Q: An arginine on one of the target's helices lies against several binder side chains and pairs with an aspartate. What are the two proteins?

A: The target is a DUF222 domain-containing protein from Mycolicibacterium, possibly just one domain of it, and the binder is a nanobody. All structures and outcomes here are computed, and none is measured.

Q: Here are the sequences, numbered consecutively along each chain, without an antibody scheme.

Target: MTSECDVAWELVECVRARLTIAELNNTYVNLGIGEFDAVIQAAMTVVERERLSVPDSLADMLHDWRLAHHPDGAAADRLTRQIAQCRLSSDFTMR

Starting nanobody: QVQLVESGGGLVQSGDSLRLSCTASGRIFSNSLLGWYRQAPGKRRELVADISPSGNTDYADSVKGRFTISRDNTKDTVYLQMNSLKPEDTAVYYCNAIDTYTYEEYWGKGTQVTVSS

Predicted structure:
Amino acid sequence: MTSECDVAWELVECVRARLTIAELNNTYVNLGIGEFDAVIQAAMTVVERERLSVPDSLADMLHDWRLAHHPDGAAADRLTRQIAQCRLSSDFTMR
Amino acid sequence: QVQLVESGGGLVQSGDSLRLSCTASGRIFSNSLLGWYRQAPGKRRELVADISPSGNTDYADSVKGRFTISRDNTKDTVYLQMNSLKPEDTAVYYCNAIDTYTYEEYWGKGTQVTVSS
């Protein structure tokens, strides 16, 4: 069972080098106050913007998190696309 | 194994319409996020439109009002109706399917759309 906190911290490790100063400050404030959903969604925007790839194990954790916390709706659709397309094996990230 | 087959591309003139189709083989399409992407030479692949399993649609700003995405789950087919085509719509168009529960992603091989002035 995947903890939202664990997902947030692992994802931040993947995107840290690409965060702007403002994004870094907001991310660590939100981590500190336990706003992990906000951290994950903001980090996924950075993953998409920078065309980053994440390890398949983290992508699997993100998908489990998405199913548990965003099972349907517009956020679920956006996150489904973002998570599928950030896998190391995805053709999208190689473009 | 899922395979996506696009059809309907071609050479048309500015102002014309085209309808693209994409048919899946082998798997149930109904729980997938379906999308059309395009890639012009020297540009990154971009989302044109997607449609959720529940029928919610989203469009790139550049195509809103001109393009319509739709799905027919009984035929495992997603469509893109492209009206009022412009030369800037010239690209290879790719069909995409993402299973919303497994996140397995599938791409078609693409179909060329060329719009001359």
């Amino acid at each position: 069972m995947t903890s939202e906190c664990d997902v947030a911290w692992e994802l931040v490790e993947c995107v840290r080098a690409r965060l702007t100063i403002a994004e870094l400050n907001n991310t660590y404030v939100n981590l500190g106050i336990g706003e992990f959903d906000a951290v994950i969604q903001a980090a996924m925007t950075v993953v998409e913007r920078e065309r980053l790839s994440v390890p398949d194990s983290l992508a699997d954790m993100l998908h489990d998190w998405r199913l548990a916390h965003h099972p349907d709706g517009a956020a679920a659709d956006r996150l489904t696309r973002q998570i599928a397309q950030c896998r190391l094996s995805s053709d999208f990230t190689m473009r | 194994q899922v395979q996506l087959v696009e059809s309907g591309g071609g050479l048309v003139q500015s102002g014309d319409s085209l309808r693209l189709s994409c048919t899946a083989s082998g798997r149930i399409f109904s729980n997938s996020l379906l999308g059309w992407y395009r890639q012009a030479p020297g540009k990154r692949r971009e989302l044109v439109a997607d449609i959720s399993p529940s029928g919610n649609t989203d469009y790139a700003d550049s195509v809103k009002g001109r393009f319509t995405i739709s799905r027919d789950n009984t035929k495992d087919t997603v469509y893109l109706q492209m009206n009022s085509l412009k030369p800037e719509d010239t690209a290879v168009y790719y069909c995409n399917a993402i299973d919303t529960y497994t996140y397995e992603e599938y791409w078609g091989k693409g179909t060329q759309v060329t719009v001359s002035s």

How do they meet?

A: That arginine is the target's R81, flanked by the binder's L33, L47 and I98 and salt-bridged to its D50. The binder's CDR3 loop reaches the target's H63, R66, A84, Q85 and S90, while its framework meets R51, Q85 and F92.

Q: The first variant is Y101H, in CDR3, where the binder's backbone hydrogen-bonds to the target's H63. What happens?

A: Predicted binding is essentially unchanged, so the tyrosine stays. The histidine only grazes H63, which suggests that this contact contributes little.

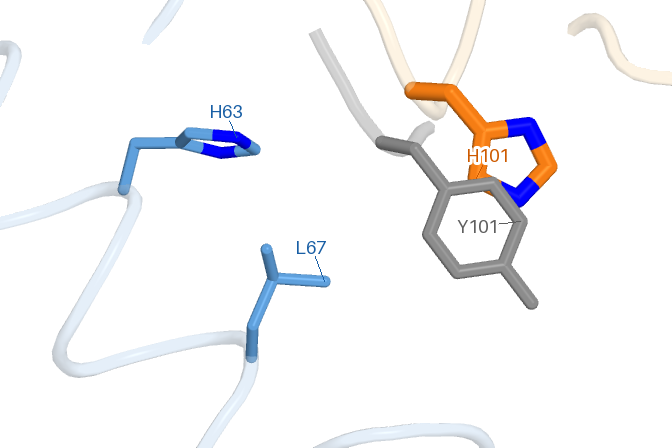
Y101H beside the target's H63 and L67, with the old side chain gray, the new one orange and target residues blue. Only one of the repeated predictions is pictured each time, with dashes for its possible hydrogen bonds; a bond that most other predictions lack is treated as absent in the text.

Q: The binder's I98, also in CDR3, rests against the target's R81 and A84. What does I98D do?

A: The modelled interface deteriorates sharply, and the variant has no reliable placement. Aspartate might seem a partner for arginine, but it probably puts a charge where a nonpolar surface is needed.

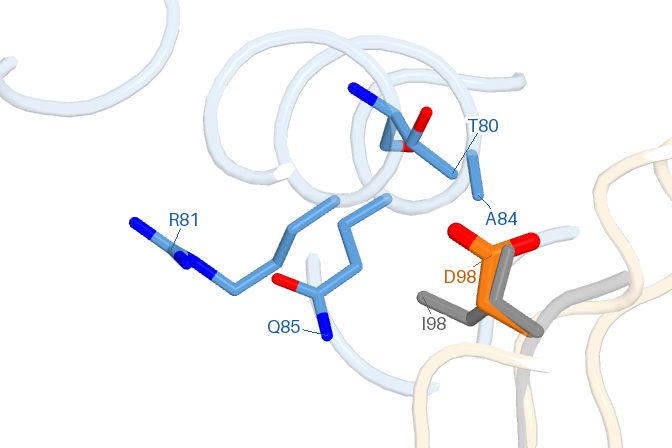
I98D laid onto the earlier design's pose, with the target's T80, R81, A84 and Q85.

Q: D50, in the binder's CDR2, forms the salt bridge with the target's R81. What about D50R?

A: It is expected to be a weaker binder. The model cannot dock it with confidence, plausibly because an attractive charge pair becomes a repulsive one.

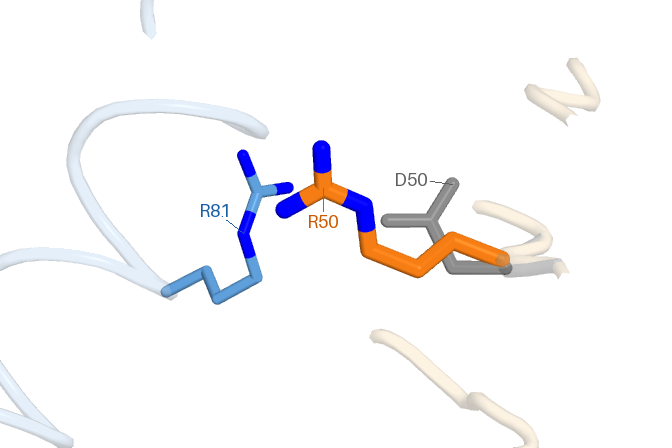
D50R laid onto the earlier design's pose, with the target's R81.

Q: N96, at the base of the binder's CDR3, just brushes the target's Q85. How does N96S fare?

A: It is less likely to bind, by the model, and its position on the target becomes uncertain. So faint a contact hardly explains this; the asparagine may help support the loop.

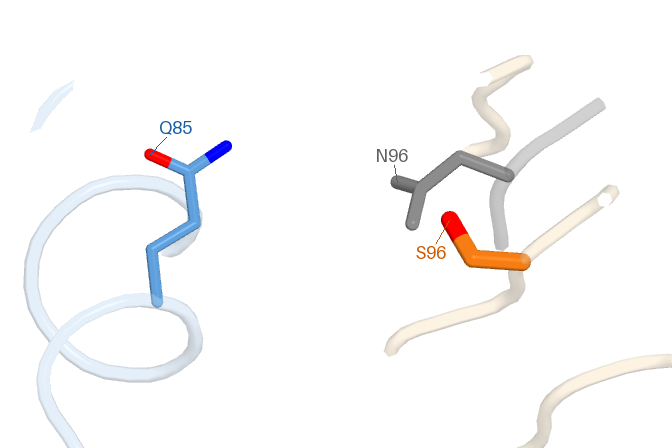
N96S with the target's Q85.

Q: The binder's N56, in CDR2, has no consistent contact with the target. What comes of N56R?

A: The modelled interface improves, and this becomes the best design so far. The arginine lies along the target's G73 and A74, hydrogen-bonds to the G73 backbone and forms a salt bridge with D77. Its length and charge apparently reach a partner that asparagine could not use.

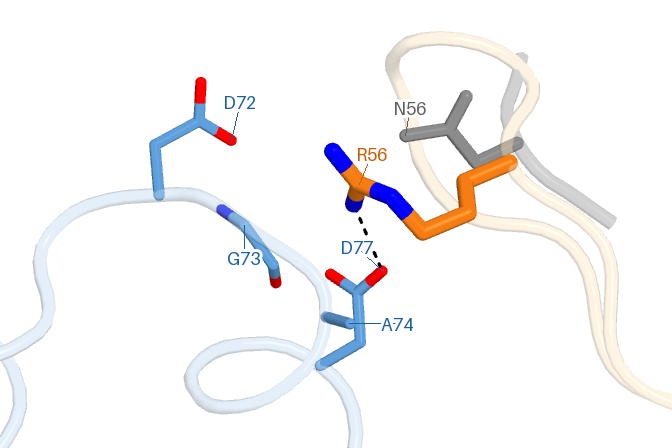
N56R with the target's D72, G73, A74 and D77.

Q: With the binder's R56 now touching the target's G73, A74 and D77, what does R56Y do?

A: It is predicted to diminish binding greatly. Tyrosine only skims A74 and D77. The binder's S52 gains a hydrogen bond to D77, but that seems a poor substitute for the salt bridge.

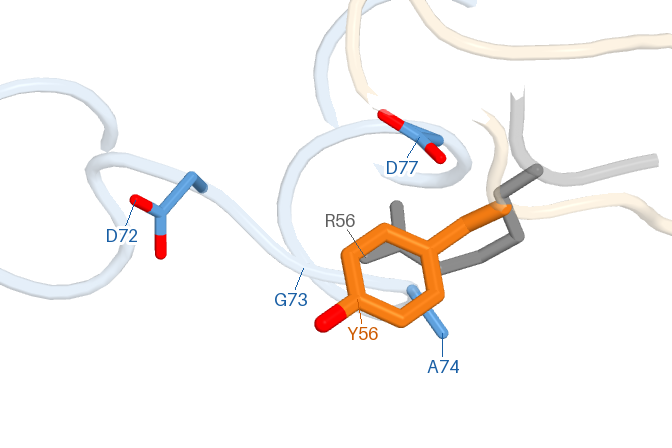
R56Y with the target's D72, G73, A74 and D77.

Q: And R56Q, which puts a fairly long, neutral side chain in place of that same salt-bridging arginine?

A: A much weaker binder is expected. Glutamine keeps contact with the target's A74, and the binder's S52 again bonds to D77, but the charge pair is gone. The binder's R45 also sits near the target's like-charged R95. Polarity alone does not appear to suffice.

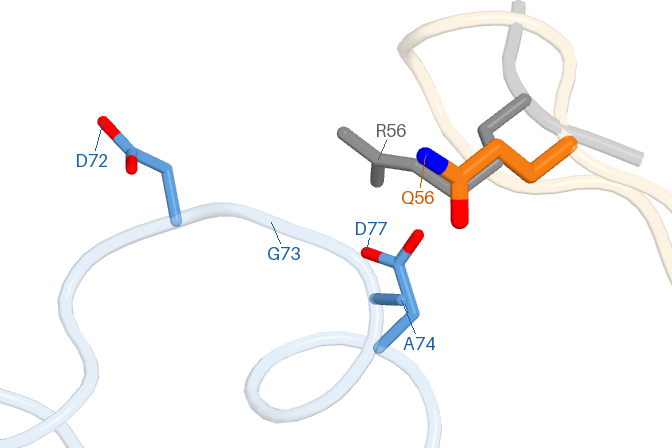
R56Q with the target's D72, G73, A74 and D77.

Q: In CDR3, the binder's Y103 now lies against the target's H63, T80, I83 and A84 and hydrogen-bonds to R66. What about Y103F?

A: The modelled interface holds level, and the replacement is not kept. Phenylalanine gives up the target's R66 and T80 but reaches A59 and R87, with a backbone hydrogen bond to the latter. The binder's E105 gains a salt bridge with R87, while its I98 leaves R81. Gains and losses may cancel.

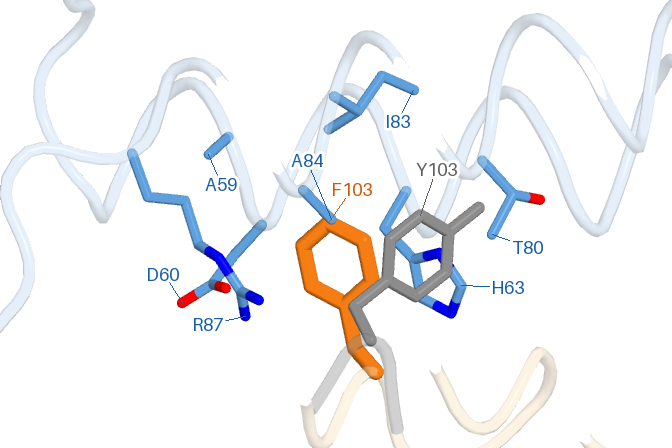
Y103F with the target's A59, D60, H63, T80, I83, A84 and R87.

Q: Back at the binder's I98, against the target's R81 and A84, how does I98W fare?

A: It is far less likely to bind, by the model, which finds no convincing arrangement for the pair. Tryptophan is hydrophobic, but probably too bulky for the space beside this helix.

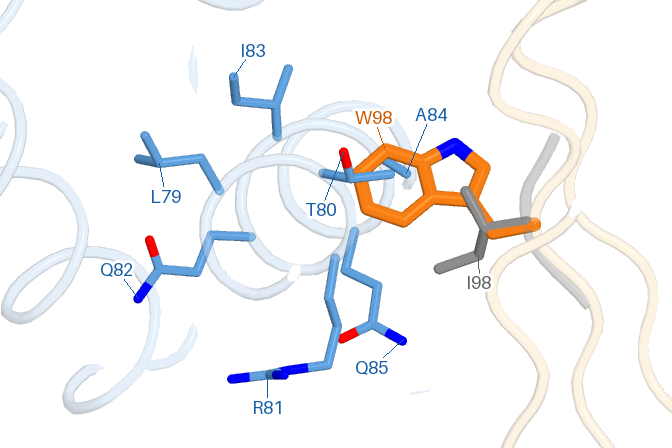
I98W laid onto the earlier design's pose, with the target's helix from L79 to Q85.

Q: I98L keeps the size of the side chain touching the target's R81 and A84. What follows?

A: The modelled interface deteriorates. Leucine touches T80 and A84 but not R81, although the binder's D50 gains contact there. The binder's L33 loses the target's D77, R45 loses a backbone bond to R51, and E105 its bond to Q85. Moving the branch point seems to unsettle the wider fit.

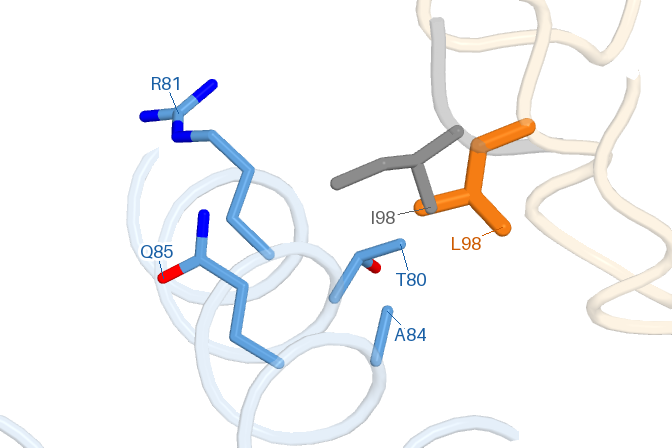
I98L with the target's T80, R81, A84 and Q85.

Q: The binder's T100, in CDR3, touches the target's T80 and makes a backbone hydrogen bond to R66. What does T100A do?

A: It is predicted to leave binding about where it was, so threonine stays. Alanine keeps the backbone bond and loses T80, while the binder's S52 comes against the target's D77. The threonine hydroxyl looks dispensable.

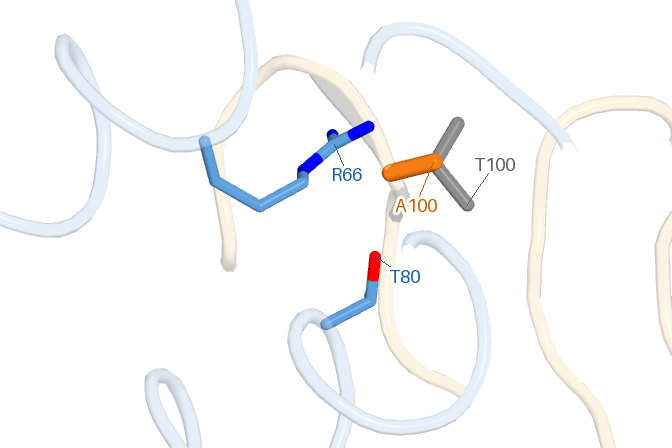
T100A with the target's R66 and T80.

Q: What about R56T, a short polar side chain where the binder's arginine meets the target's G73, A74 and D77?

A: Predicted binding falls steeply. Threonine scarcely reaches D77, presumably lacking both the length and the charge to engage it.

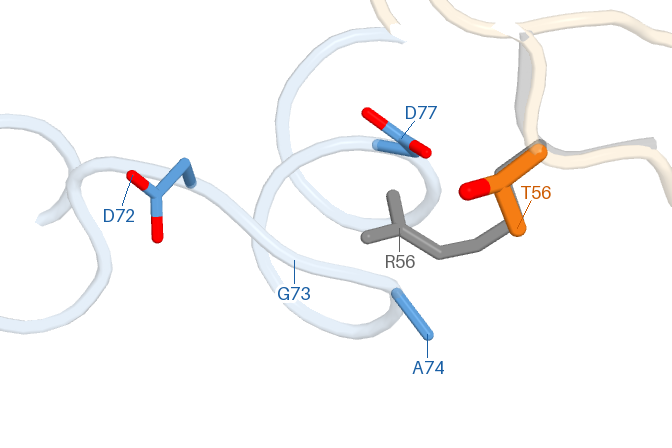
R56T with the target's D72, G73, A74 and D77.

Q: T100V swaps a hydroxyl for a methyl in the binder residue that meets the target's R66 and T80. The result?

A: It is expected to be a stronger binder, and V100 joins R56 in the best design so far. The contacts stay the same, so they do not explain the gain. Valine may fill the space that alanine leaves, without threonine's cost of shielding a hydroxyl from water.

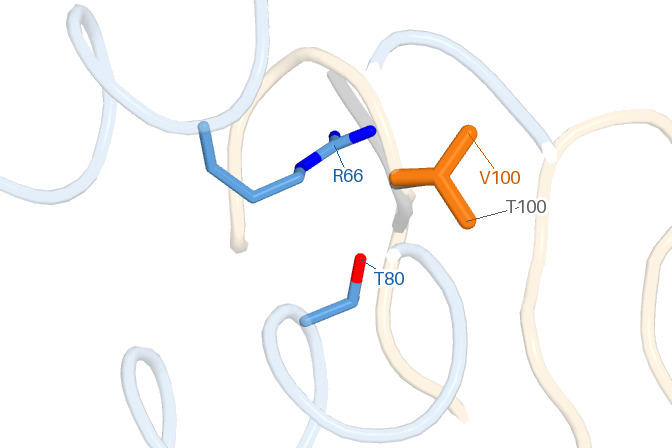
T100V with the target's R66 and T80.

Q: With V100 in place, the binder's I98 still touches the target's R81 and A84. How does I98L do in this setting?

A: The modelled interface deteriorates, this time severely. Leucine again trades R81 for T80, and the binder's E105 again loses its bond to the target's Q85. The binder's L33 also comes away from T80. The repetition suggests that isoleucine's shape matters here.

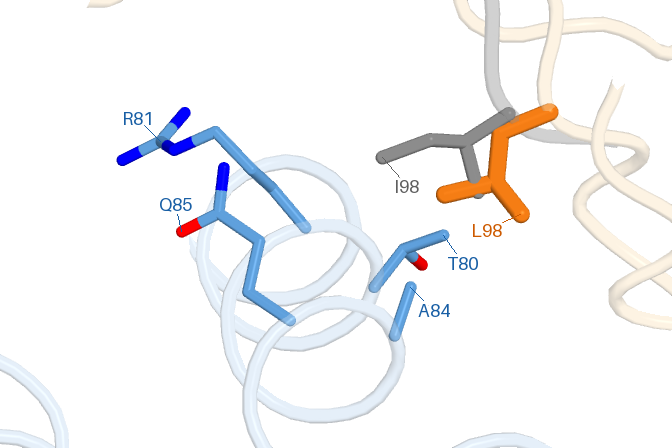
I98L with the target's T80, R81, A84 and Q85.

Q: Y103N removes the binder's ring from the target's H63, T80, I83 and A84, along with its hydrogen bond to R66. What happens?

A: It is predicted to boost binding, and N103 is carried into the best design so far. Asparagine still touches H63 and A84, and hydrogen-bonds to R87 and the backbone of T80. The binder's I98 also gains contact with T80. A compact amide, able to donate and accept hydrogen bonds, may suit this spot better than either ring.

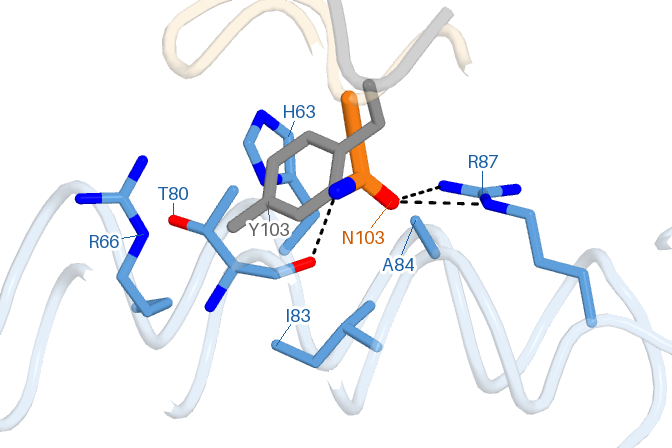
Y103N with the target's H63, R66, T80, I83, A84 and R87.

Q: The binder's R56 now touches the target's A74 and retains its salt bridge with D77. What comes of R56P?

A: This variant is much less likely to bind, by the model. The nanobody docks differently, with the backbone at position 56 hydrogen-bonded to the target's R81. Proline removes the charge and may also distort CDR2.

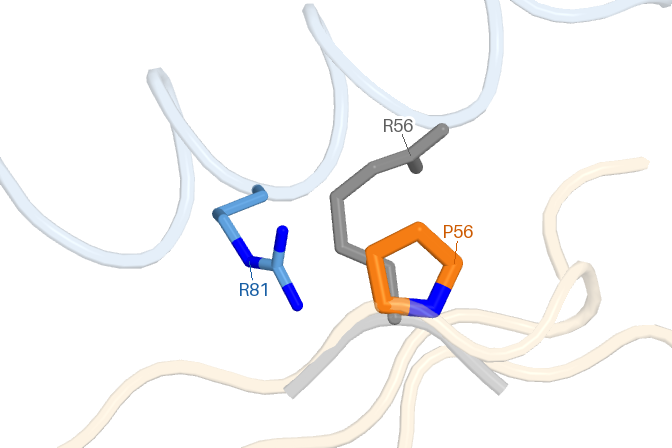
R56P with the old binder laid onto the new pose, beside the target's R81.

Q: In CDR1, the binder's L33 lies against the target's D77, T80 and R81. What about L33I?

A: The prediction hardly moves, and leucine stays. Isoleucine keeps D77 and T80 but loses R81, as does the binder's L47. The binder's S52 bonds to the target's D77, and I98 trades T80 for Q85. Either hydrophobic shape seems to be accommodated.

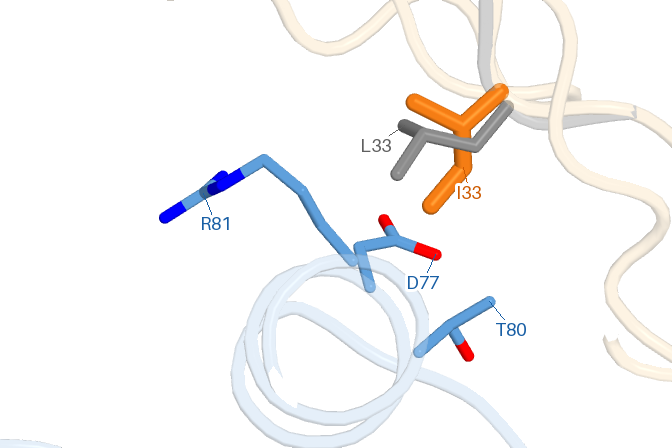
L33I with the target's D77, T80 and R81.

Q: Y101S shrinks the binder residue whose backbone bonds to the target's H63. How does it fare?

A: It is expected to bind about as well, and is not adopted. Serine keeps the same bond, which makes sense for a contact that needs no particular side chain.

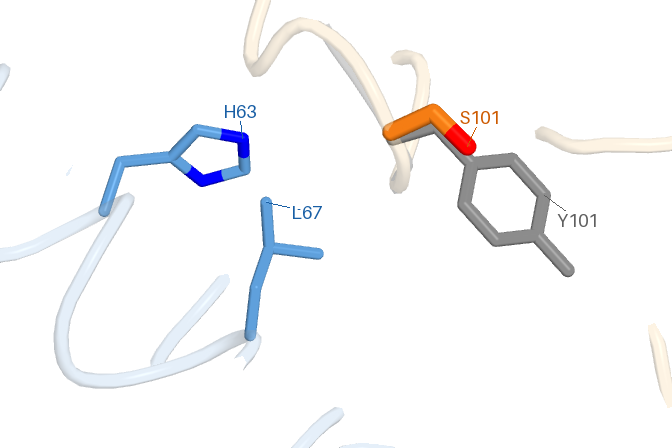
Y101S with the target's H63 and L67.

Q: And L33D, where the binder's leucine covers the target's D77, T80 and R81?

A: The modelled interface deteriorates greatly, and no dependable docking emerges. Despite the nearby R81, aspartate probably sacrifices nonpolar contact and is repelled by D77.

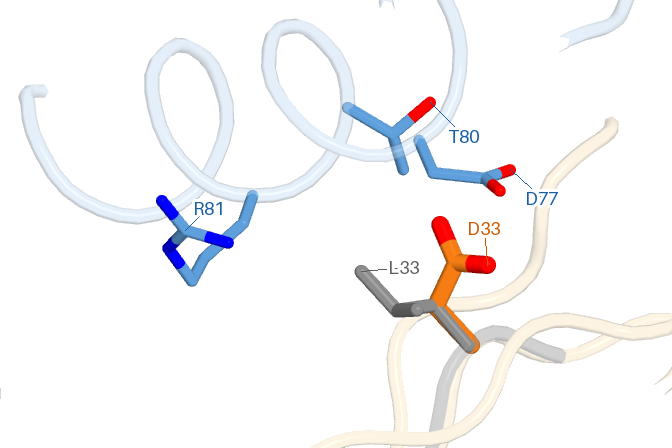
L33D laid onto the earlier design's pose, with the target's D77, T80 and R81.

Q: Which design is best overall?

A: The one carrying N56R, T100V and Y103N. It is expected to be a far stronger binder than the starting nanobody, and its interface is modelled with confidence.

Final sequence: QVQLVESGGGLVQSGDSLRLSCTASGRIFSNSLLGWYRQAPGKRRELVADISPSGRTDYADSVKGRFTISRDNTKDTVYLQMNSLKPEDTAVYYCNAIDVYTNEEYWGKGTQVTVSS

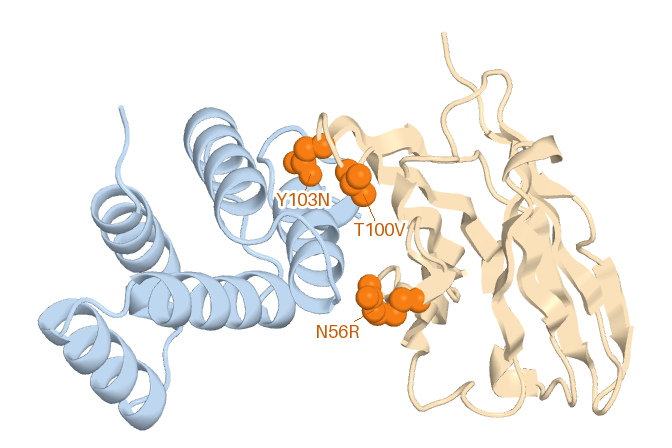
The whole final complex, with the target pale blue, the binder pale orange and side chains that differ from the start as orange spheres.

Q: What does this target want from a binder?

A: The predictions favor a nonpolar cover over the target's helix from D77 to A84, with complementary charges alongside. The cover comes from leucine or isoleucine at binder position 33 and isoleucine at 98. The charges are the binder's D50, facing the target's R81, and its R56, facing D77.

In CDR3, they favor valine at 100, asparagine at 103 for hydrogen bonds to the target's T80 and R87, and keeping N96. Position 101 tolerates histidine or serine. The binder's Y37, E105 and W107 meet the target around Q85, S90 and F92, but were never varied, so their importance is untested.

The predictions disfavor aspartate at binder position 33 or 98, tryptophan or even leucine at 98, a positive charge at 50, and giving up the arginine at 56.